**A nanobody against an SLT-domain transglycosylase, edit by edit**

Target, a transglycosylase SLT domain-containing protein from unclassified Betaproteobacteria (possibly one domain of it): MGGFVAAAFRAGTAHRVDPLLILAVVAVESRFNPVAESSLGARGLMQVLPRFHQDKLAEHGGDAALLDPVLNIDIGTRILREYLRRTGATESGLQMYGGAFDEPSAQYAGKVLSERARLEQLLARVRRSDA
Binder, the starting nanobody (VHH): QVQLVESGGGLVQPGGSLRLSCAASGFTFRDYSNYWVRQAPGKGPEWLSHMSAGSGSTKYTDSVKGRFTISRDNAKNTLYLQMNSLKPDDTAVYYCVASDDNRYKGGYWGQGTQVTVSS

Both chains are numbered sequentially from their first residue, so the nanobody numbers do not follow an antibody numbering scheme. Domains of this family typically cut the glycan strands of the bacterial cell wall. All structures and binding effects described here were predicted by computation; none was measured.

The site on the target combined helical residues, among them Arg51, Phe52, Ile79, Tyr83, Met96 and Tyr97, with loop residues such as Ser38, Leu40, Gln47, Leu49 and the stretch from Gly99 to Glu103. It offered greasy and aromatic surface, exposed backbone, and charges of both signs.

In the starting model, the binder's first loop (CDR1) placed Phe27 and Tyr32 against the target's Arg51 and Phe52. From CDR2, Lys59 formed a salt bridge with the target's Asp102. The long CDR3 ran from Ala98, against Phe52, through Asp100, hydrogen-bonded to Ser38, to Gly106 and Gly107, whose backbones bonded to Tyr97 and Tyr83. Framework residues Trp47 and Trp109 added aromatic contacts. Each round below tested one or more edits on the best design so far, called the template.

Round 1. It was p.Arg103Ser, in CDR3, whose consequences for binding were reported here: a large predicted loss. The template kept its arginine. In the starting model, Arg103 had no lasting contact with the target, and the serine variant gave no reliable placement to compare. The contacts therefore do not explain why losing this long, positive side chain cost so much.

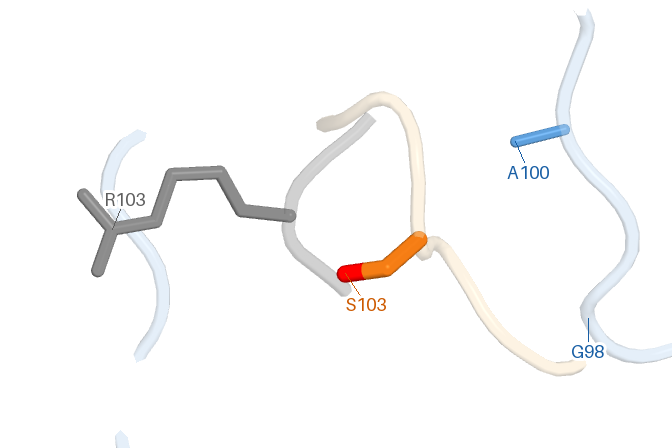
p.Arg103Ser laid onto the earlier design's pose, with the old side chain in gray, the new one in orange, and the target's Gly98 and Ala100 in blue. In every panel, a dashed line is a polar contact in that particular model; the text follows the consensus of the predictions, so the two can differ.

Round 2. From what the model said, p.Arg30Ser in CDR1 with p.Ser99Gly and p.Asn102Asp in CDR3 likely enhanced binding, and all three edits entered the template. Residue 30 had no steady contact before or after. Residue 99 grazed the target's Leu40, Leu49 and Phe52 either way, while residue 102 went from light touches on Ala100, Phe101 and Asp102 to Ala100 alone. Elsewhere, the binder's Ala53 newly met Leu40. These small shifts hardly account for the gain, and the edits cannot be credited separately.

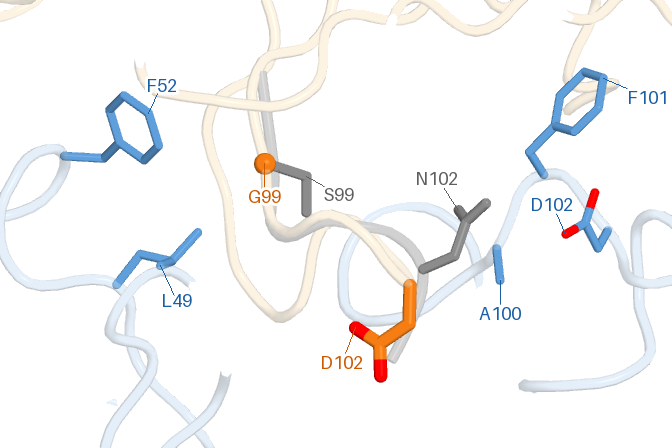
p.Ser99Gly and p.Asn102Asp beside the target's Leu49, Phe52, Ala100, Phe101 and Asp102.

Round 3. The edit p.Gly106Thr, in CDR3, was expected to improve binding, and it became part of the template. Glycine had reached the target only through its backbone, bonding to His53 and Tyr97. The threonine side chain added hydrogen bonds to the backbone of Gln47 and Leu49, and it rested against Ile79 and Tyr97. The likely benefit is a small side chain that is polar enough to bond and greasy enough to pack.

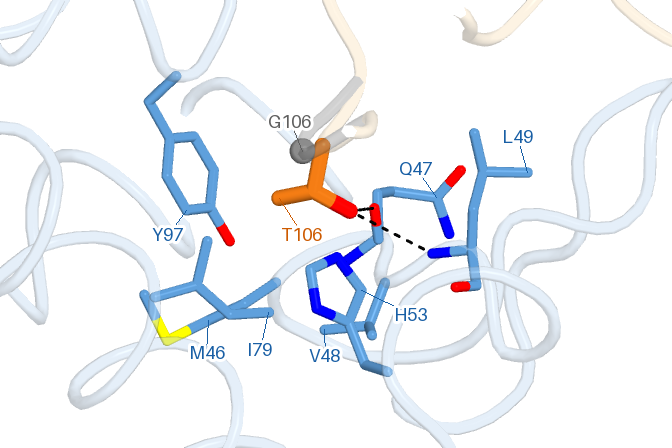
p.Gly106Thr among the target's Met46, Gln47, Val48, Leu49, His53, Ile79 and Tyr97.

Round 4. In the variant with p.Tyr32Glu in CDR1 and p.Ala98Ser in CDR3, the binder's hold on the target was predicted to be far weaker, so neither edit was kept. Glu32 still lay against the target's Arg51 and Phe52 and even gained a salt bridge with Arg51. Ser98 stayed on Phe52. Yet Thr106 lost its bond to Gln47 and its packing on Ile79, and Gly26 lost a backbone bond to Arg51. The new salt bridge evidently did not compensate, though the pair leaves the blame unassigned.

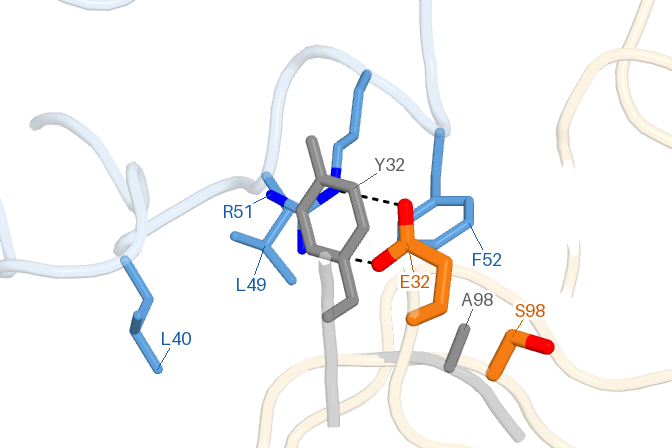
p.Tyr32Glu and p.Ala98Ser near the target's Leu40, Leu49, Arg51 and Phe52.

Round 5. Adding p.Ser33Ile in CDR1 and p.Tyr108Arg in CDR3 to the binder should have made binding much weaker, by the model's estimate, and the template stood. Ser33 had brushed the target's Leu40; Ile33 made no steady contact. Arg108 kept Tyr108's packing on Phe52 and added a side-chain hydrogen bond to that residue's backbone. The contacts at 108 thus looked no poorer, and the size of the loss remains unexplained.

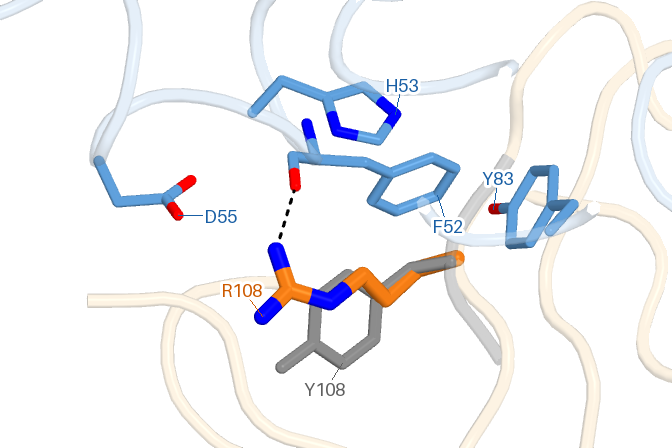
p.Tyr108Arg beside the target's Phe52, His53, Asp55 and Tyr83.

Round 6. It was p.Ser33Gly in CDR1 together with p.Tyr104Asn in CDR3 whose consequences were tested next: binding was predicted to improve, and both edits joined the template. Residue 33 brushed the target's Leu40 before and after. Tyr104 had packed on the target's Gly99 and Tyr108, whereas the Asn104 side chain hydrogen-bonded to the backbone of Met96 and Gly99, with a further backbone-to-backbone bond to Gly99. A compact polar side chain plausibly suits this exposed backbone, although the two edits were not separated.

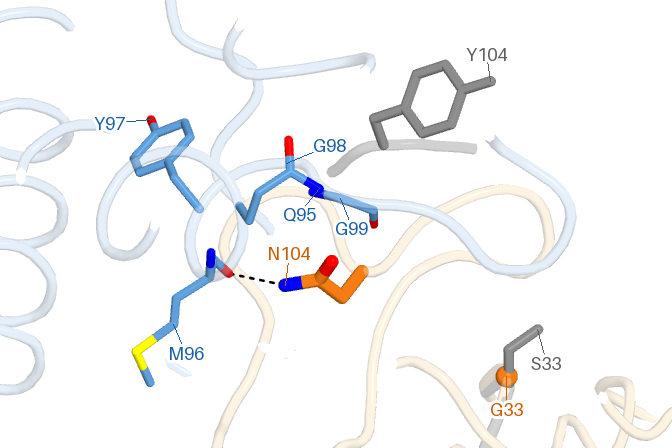
p.Tyr104Asn and p.Ser33Gly, with the old binder laid onto the new pose, near the target's Gln95, Met96, Tyr97, Gly98 and Gly99.

Round 7. From what the model said, p.Thr106Ile in CDR3 likely diminished binding severely, and threonine stayed in the template. Thr106 had bonded through its side chain to the backbone of the target's Gln47 and Leu49, packed on Val48, Ile79 and Tyr97, and made backbone bonds to His53 and Tyr97. Ile106 only grazed Tyr83 and Tyr97. Isoleucine is similar in shape but has no polar group on its side chain, which probably explains much of the loss.

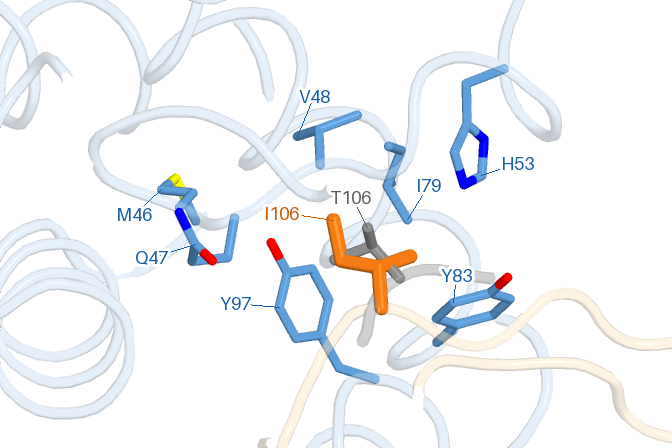
p.Thr106Ile among the target's Met46, Gln47, Val48, His53, Ile79, Tyr83 and Tyr97.

Round 8. The combination of p.Tyr32Met in CDR1 with p.Asn104Trp and p.Thr106Tyr in CDR3 was expected to weaken binding greatly, and it was dropped. In the template, Tyr32 covered the target's Arg51 and Phe52, while Asn104 and Thr106 bonded to target backbone. The variant had no trustworthy pose, so its new contacts cannot be read. Two much larger side chains at 104 and 106 may not have fitted where small polar ones had, but the edits came together.

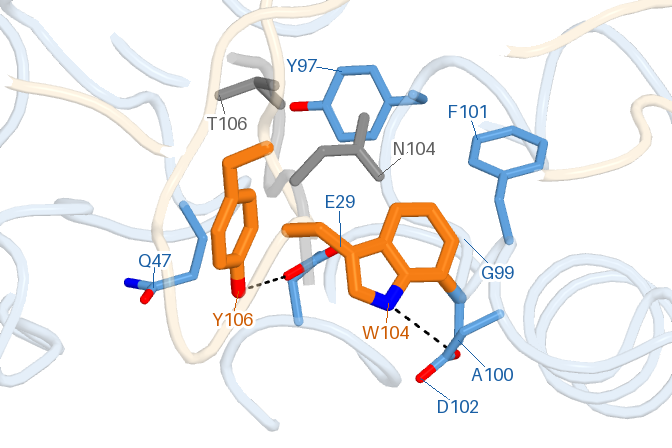
p.Thr106Tyr and p.Asn104Trp near the target's Glu29, Gln47, Tyr97, Gly99, Ala100, Phe101 and Asp102.

Round 9. In the variant with p.Lys59Asp in CDR2 and p.Arg103His and p.Lys105Asn in CDR3, the binder's hold was predicted to be weaker, and the template did not change. Lys59 had formed a salt bridge with the target's Asp102; Asp59 kept only the packing on Phe101. Arg103, which by now bridged Glu103 and bonded to the backbone of Gly98, gave way to a histidine that grazed Ala100. Asn105 lost Lys105's packing on Ala42. Less positive charge facing an acidic patch is a likely contributor.

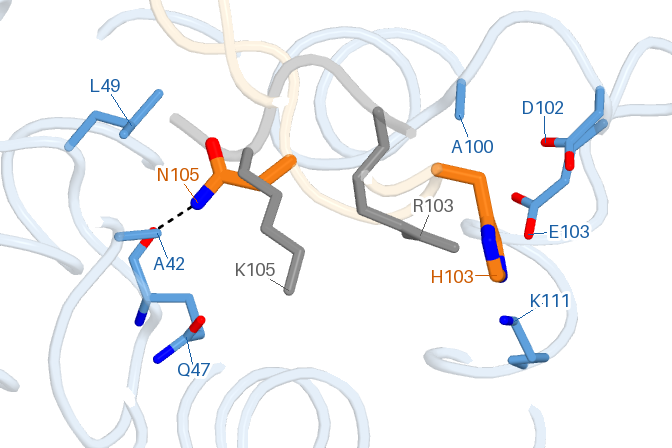
p.Lys105Asn and p.Arg103His near the target's Ala42, Gln47, Leu49, Ala100, Asp102, Glu103 and Lys111.

Round 10. Adding p.Gly99His and p.Asp100Leu, neighbors in CDR3, should have made binding much weaker, according to the prediction, and neither was adopted. Gly99 had only skimmed the target's Leu40, Leu49 and Phe52, while Asp100 hydrogen-bonded to Ser38 and packed on Leu40. No dependable pose emerged for the variant. Leucine cannot replace the side-chain hydrogen bond, a probable part of the cost, but histidine's share is unknown.

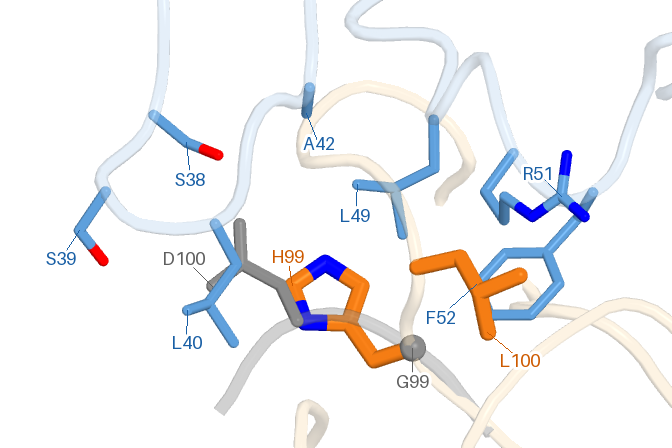
p.Asp100Leu and p.Gly99His laid onto the earlier design's pose, near the target's Ser38, Ser39, Leu40, Ala42, Leu49, Arg51 and Phe52.

Round 11. It was p.Gly26Asp and p.Tyr32Leu in CDR1, with p.Asn104Gln in CDR3, whose effect was examined here: binding was predicted to worsen sharply, and the template was retained. Gly26 had made a backbone bond to the target's Arg51, Tyr32 had packed on Arg51 and Phe52, and Asn104 had bonded to Met96 and Gly99. The model could not place the variant with confidence. Leucine removes the aromatic ring at 32, a possible factor, but the three changes cannot be untangled.

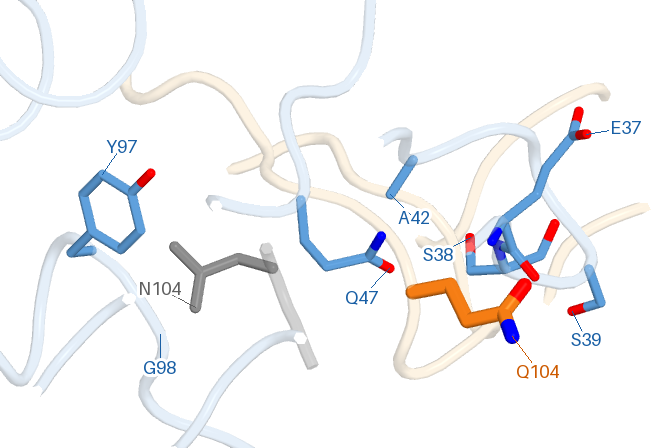
p.Asn104Gln laid onto the earlier design's pose, near the target's Glu37, Ser38, Ser39, Ala42, Gln47, Tyr97 and Gly98.

Round 12. From what the model said, p.Tyr108Ser in CDR3 likely had almost no effect on binding, and the template kept its tyrosine. Both side chains lay against the target's Phe52. Two contacts elsewhere disappeared, Trp47 with Gln95 and Asp100 with Leu40, without a clear penalty. The large aromatic ring at 108 therefore seems dispensable.

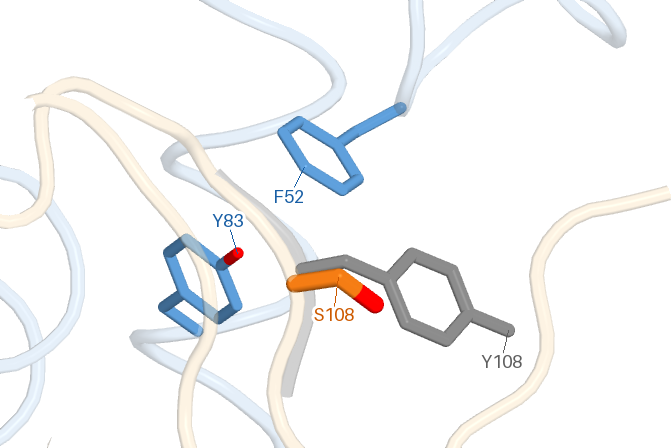
p.Tyr108Ser beside the target's Phe52 and Tyr83.

Round 13. The edit p.Ala98Leu, at the start of CDR3, was expected to weaken binding badly, and alanine remained. Both residues packed on the target's Phe52, so the direct contact survived. Farther off, Tyr32 lost Arg51, and Thr106 lost its packing on Val48 and its bond to Leu49. The bulkier leucine may have disturbed its surroundings.

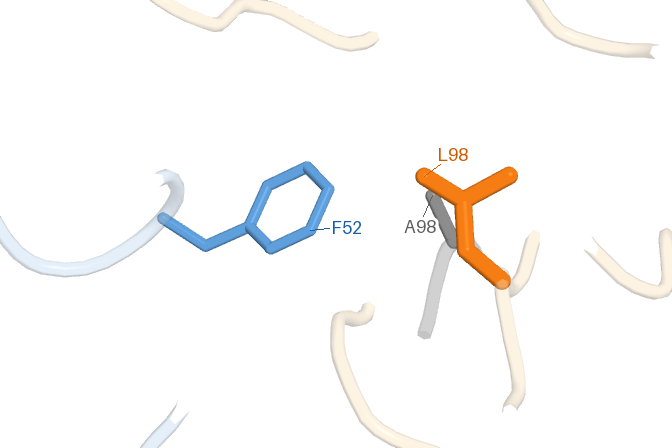
p.Ala98Leu against the target's Phe52.

Round 14. In the variant with p.Gly99Gln, p.Arg103Glu and p.Asn104Arg, all in CDR3, the binder's hold was predicted to be far weaker, and nothing was carried forward. Arg103 had formed a salt bridge with the target's Glu103, and Asn104 had bonded to Met96 and Gly99. No firm pose was available for the variant. Putting a negative charge at 103, where the target is itself negative, is a plausible liability, but only one of three changes.

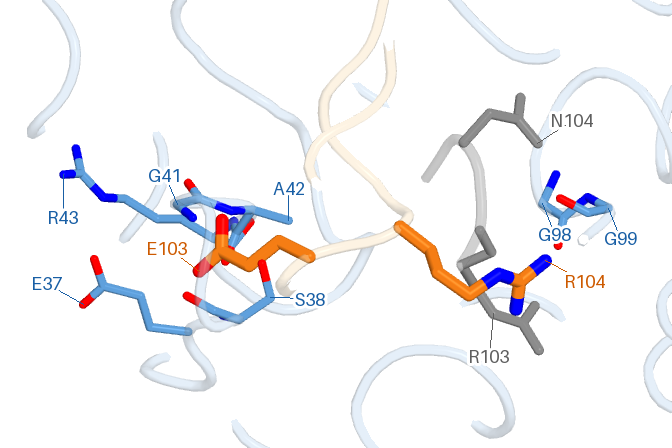
p.Asn104Arg and p.Arg103Glu laid onto the earlier design's pose, near the target's Glu37, Ser38, Gly41, Ala42, Arg43, Gly98 and Gly99.

Round 15. Adding p.Asp100Phe and p.Thr106Gly, both in CDR3, should have made binding much weaker, as modelled, and the template survived intact. Asp100 had bonded to the target's Ser38, and Thr106 to the backbone of Gln47 and Leu49. The variant's pose was unreliable. Neither phenylalanine nor glycine can supply those side-chain hydrogen bonds, which likely contributed, in proportions that remain unknown.

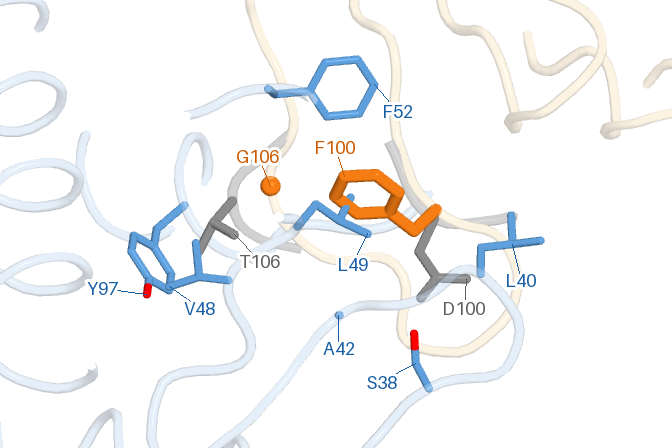
p.Thr106Gly and p.Asp100Phe laid onto the earlier design's pose, near the target's Ser38, Leu40, Ala42, Val48, Leu49, Phe52 and Tyr97.

Round 16. It was p.Asn104Lys, in CDR3, whose consequences were reported this time: binding was predicted to worsen, and asparagine stayed. Its side-chain bonds to the backbone of the target's Met96 and Gly99 vanished, as did the backbone bond to Gly99. Lys104 packed on Ala100 instead, and the neighboring Lys105 reached Gln47. The longer, charged side chain apparently could not make up for the lost hydrogen bonds.

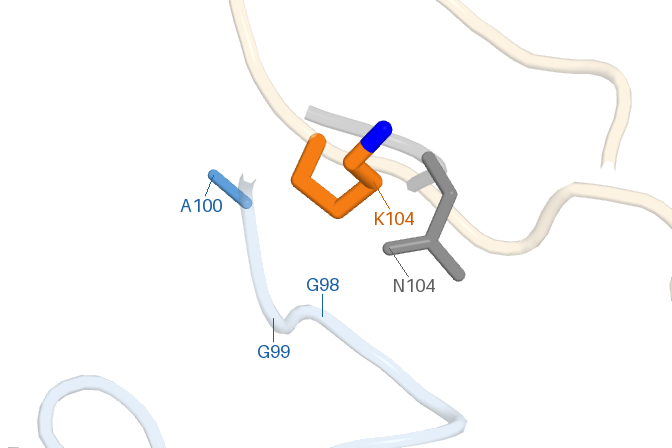
p.Asn104Lys, with the old binder laid onto the new pose, near the target's Gly98, Gly99 and Ala100.

Round 17. From what the model said, p.Tyr32Val in CDR1 with p.Arg103Leu in CDR3 likely diminished binding strongly, and both were rejected. Tyr32 had packed on the target's Arg51 and Phe52; Arg103 had bridged Glu103 and bonded to the backbone of Gly98. The variant lacked a credible pose. Leucine removes the positive charge and valine the aromatic ring, both probable losses, though their shares cannot be divided.

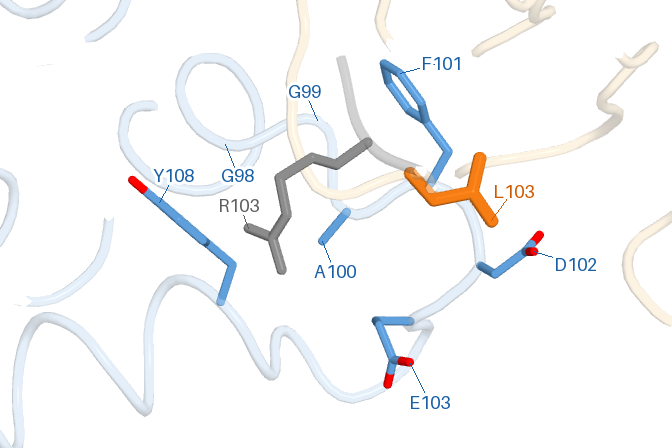
p.Arg103Leu near the target's Gly98, Gly99, Ala100, Phe101, Asp102, Glu103 and Tyr108.

The best design overall was the template set in round 6. It carries p.Arg30Ser, p.Ser33Gly, p.Ser99Gly, p.Asn102Asp, p.Tyr104Asn and p.Gly106Thr, and it was predicted to bind far better than the start, with a confidently modelled interface.

Final design: QVQLVESGGGLVQPGGSLRLSCAASGFTFSDYGNYWVRQAPGKGPEWLSHMSAGSGSTKYTDSVKGRFTISRDNAKNTLYLQMNSLKPDDTAVYYCVAGDDDRNKTGYWGQGTQVTVSS

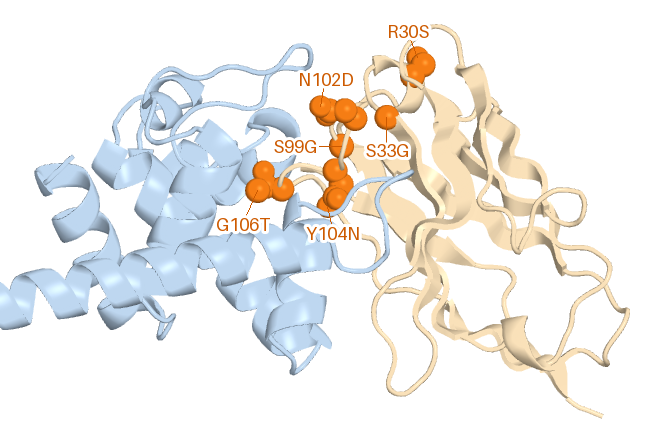
The whole final complex, with the target in pale blue, the binder in pale orange, and the side chains that differ from the start as orange spheres.

What does this target want from a binder? The predictions favor a CDR3 that meets exposed backbone with small polar side chains. Position 106 gives the clearest case: threonine beat both glycine and isoleucine in single-edit comparisons, so it should be able to hydrogen-bond as well as pack. At 104, asparagine did better than lysine alone, and tryptophan, glutamine and arginine all appeared in losing combinations.

Positive charge appears to suit the acidic patch around the target's Asp102 and Glu103. Arg103 is best left alone: serine by itself was costly, and histidine, glutamate and leucine fared poorly in company. Lys59 probably matters for the same reason, though it was tested only alongside other edits.

An aromatic residue at 32, against Arg51 and Phe52, and a hydrogen-bonding aspartate at 100, facing Ser38, also look worth keeping, but every test of them was a combination. Ala98 should stay small, since leucine alone did much worse. Glycine at 99 is a cautious choice, as its larger replacements were never tried singly. Position 108 offers more freedom, with serine about equal to tyrosine; arginine there remains doubtful, having been tried only with Ile33. Above all, the predictions advise against trading the hydrogen-bonding residues of CDR3 for greasy or oversized ones.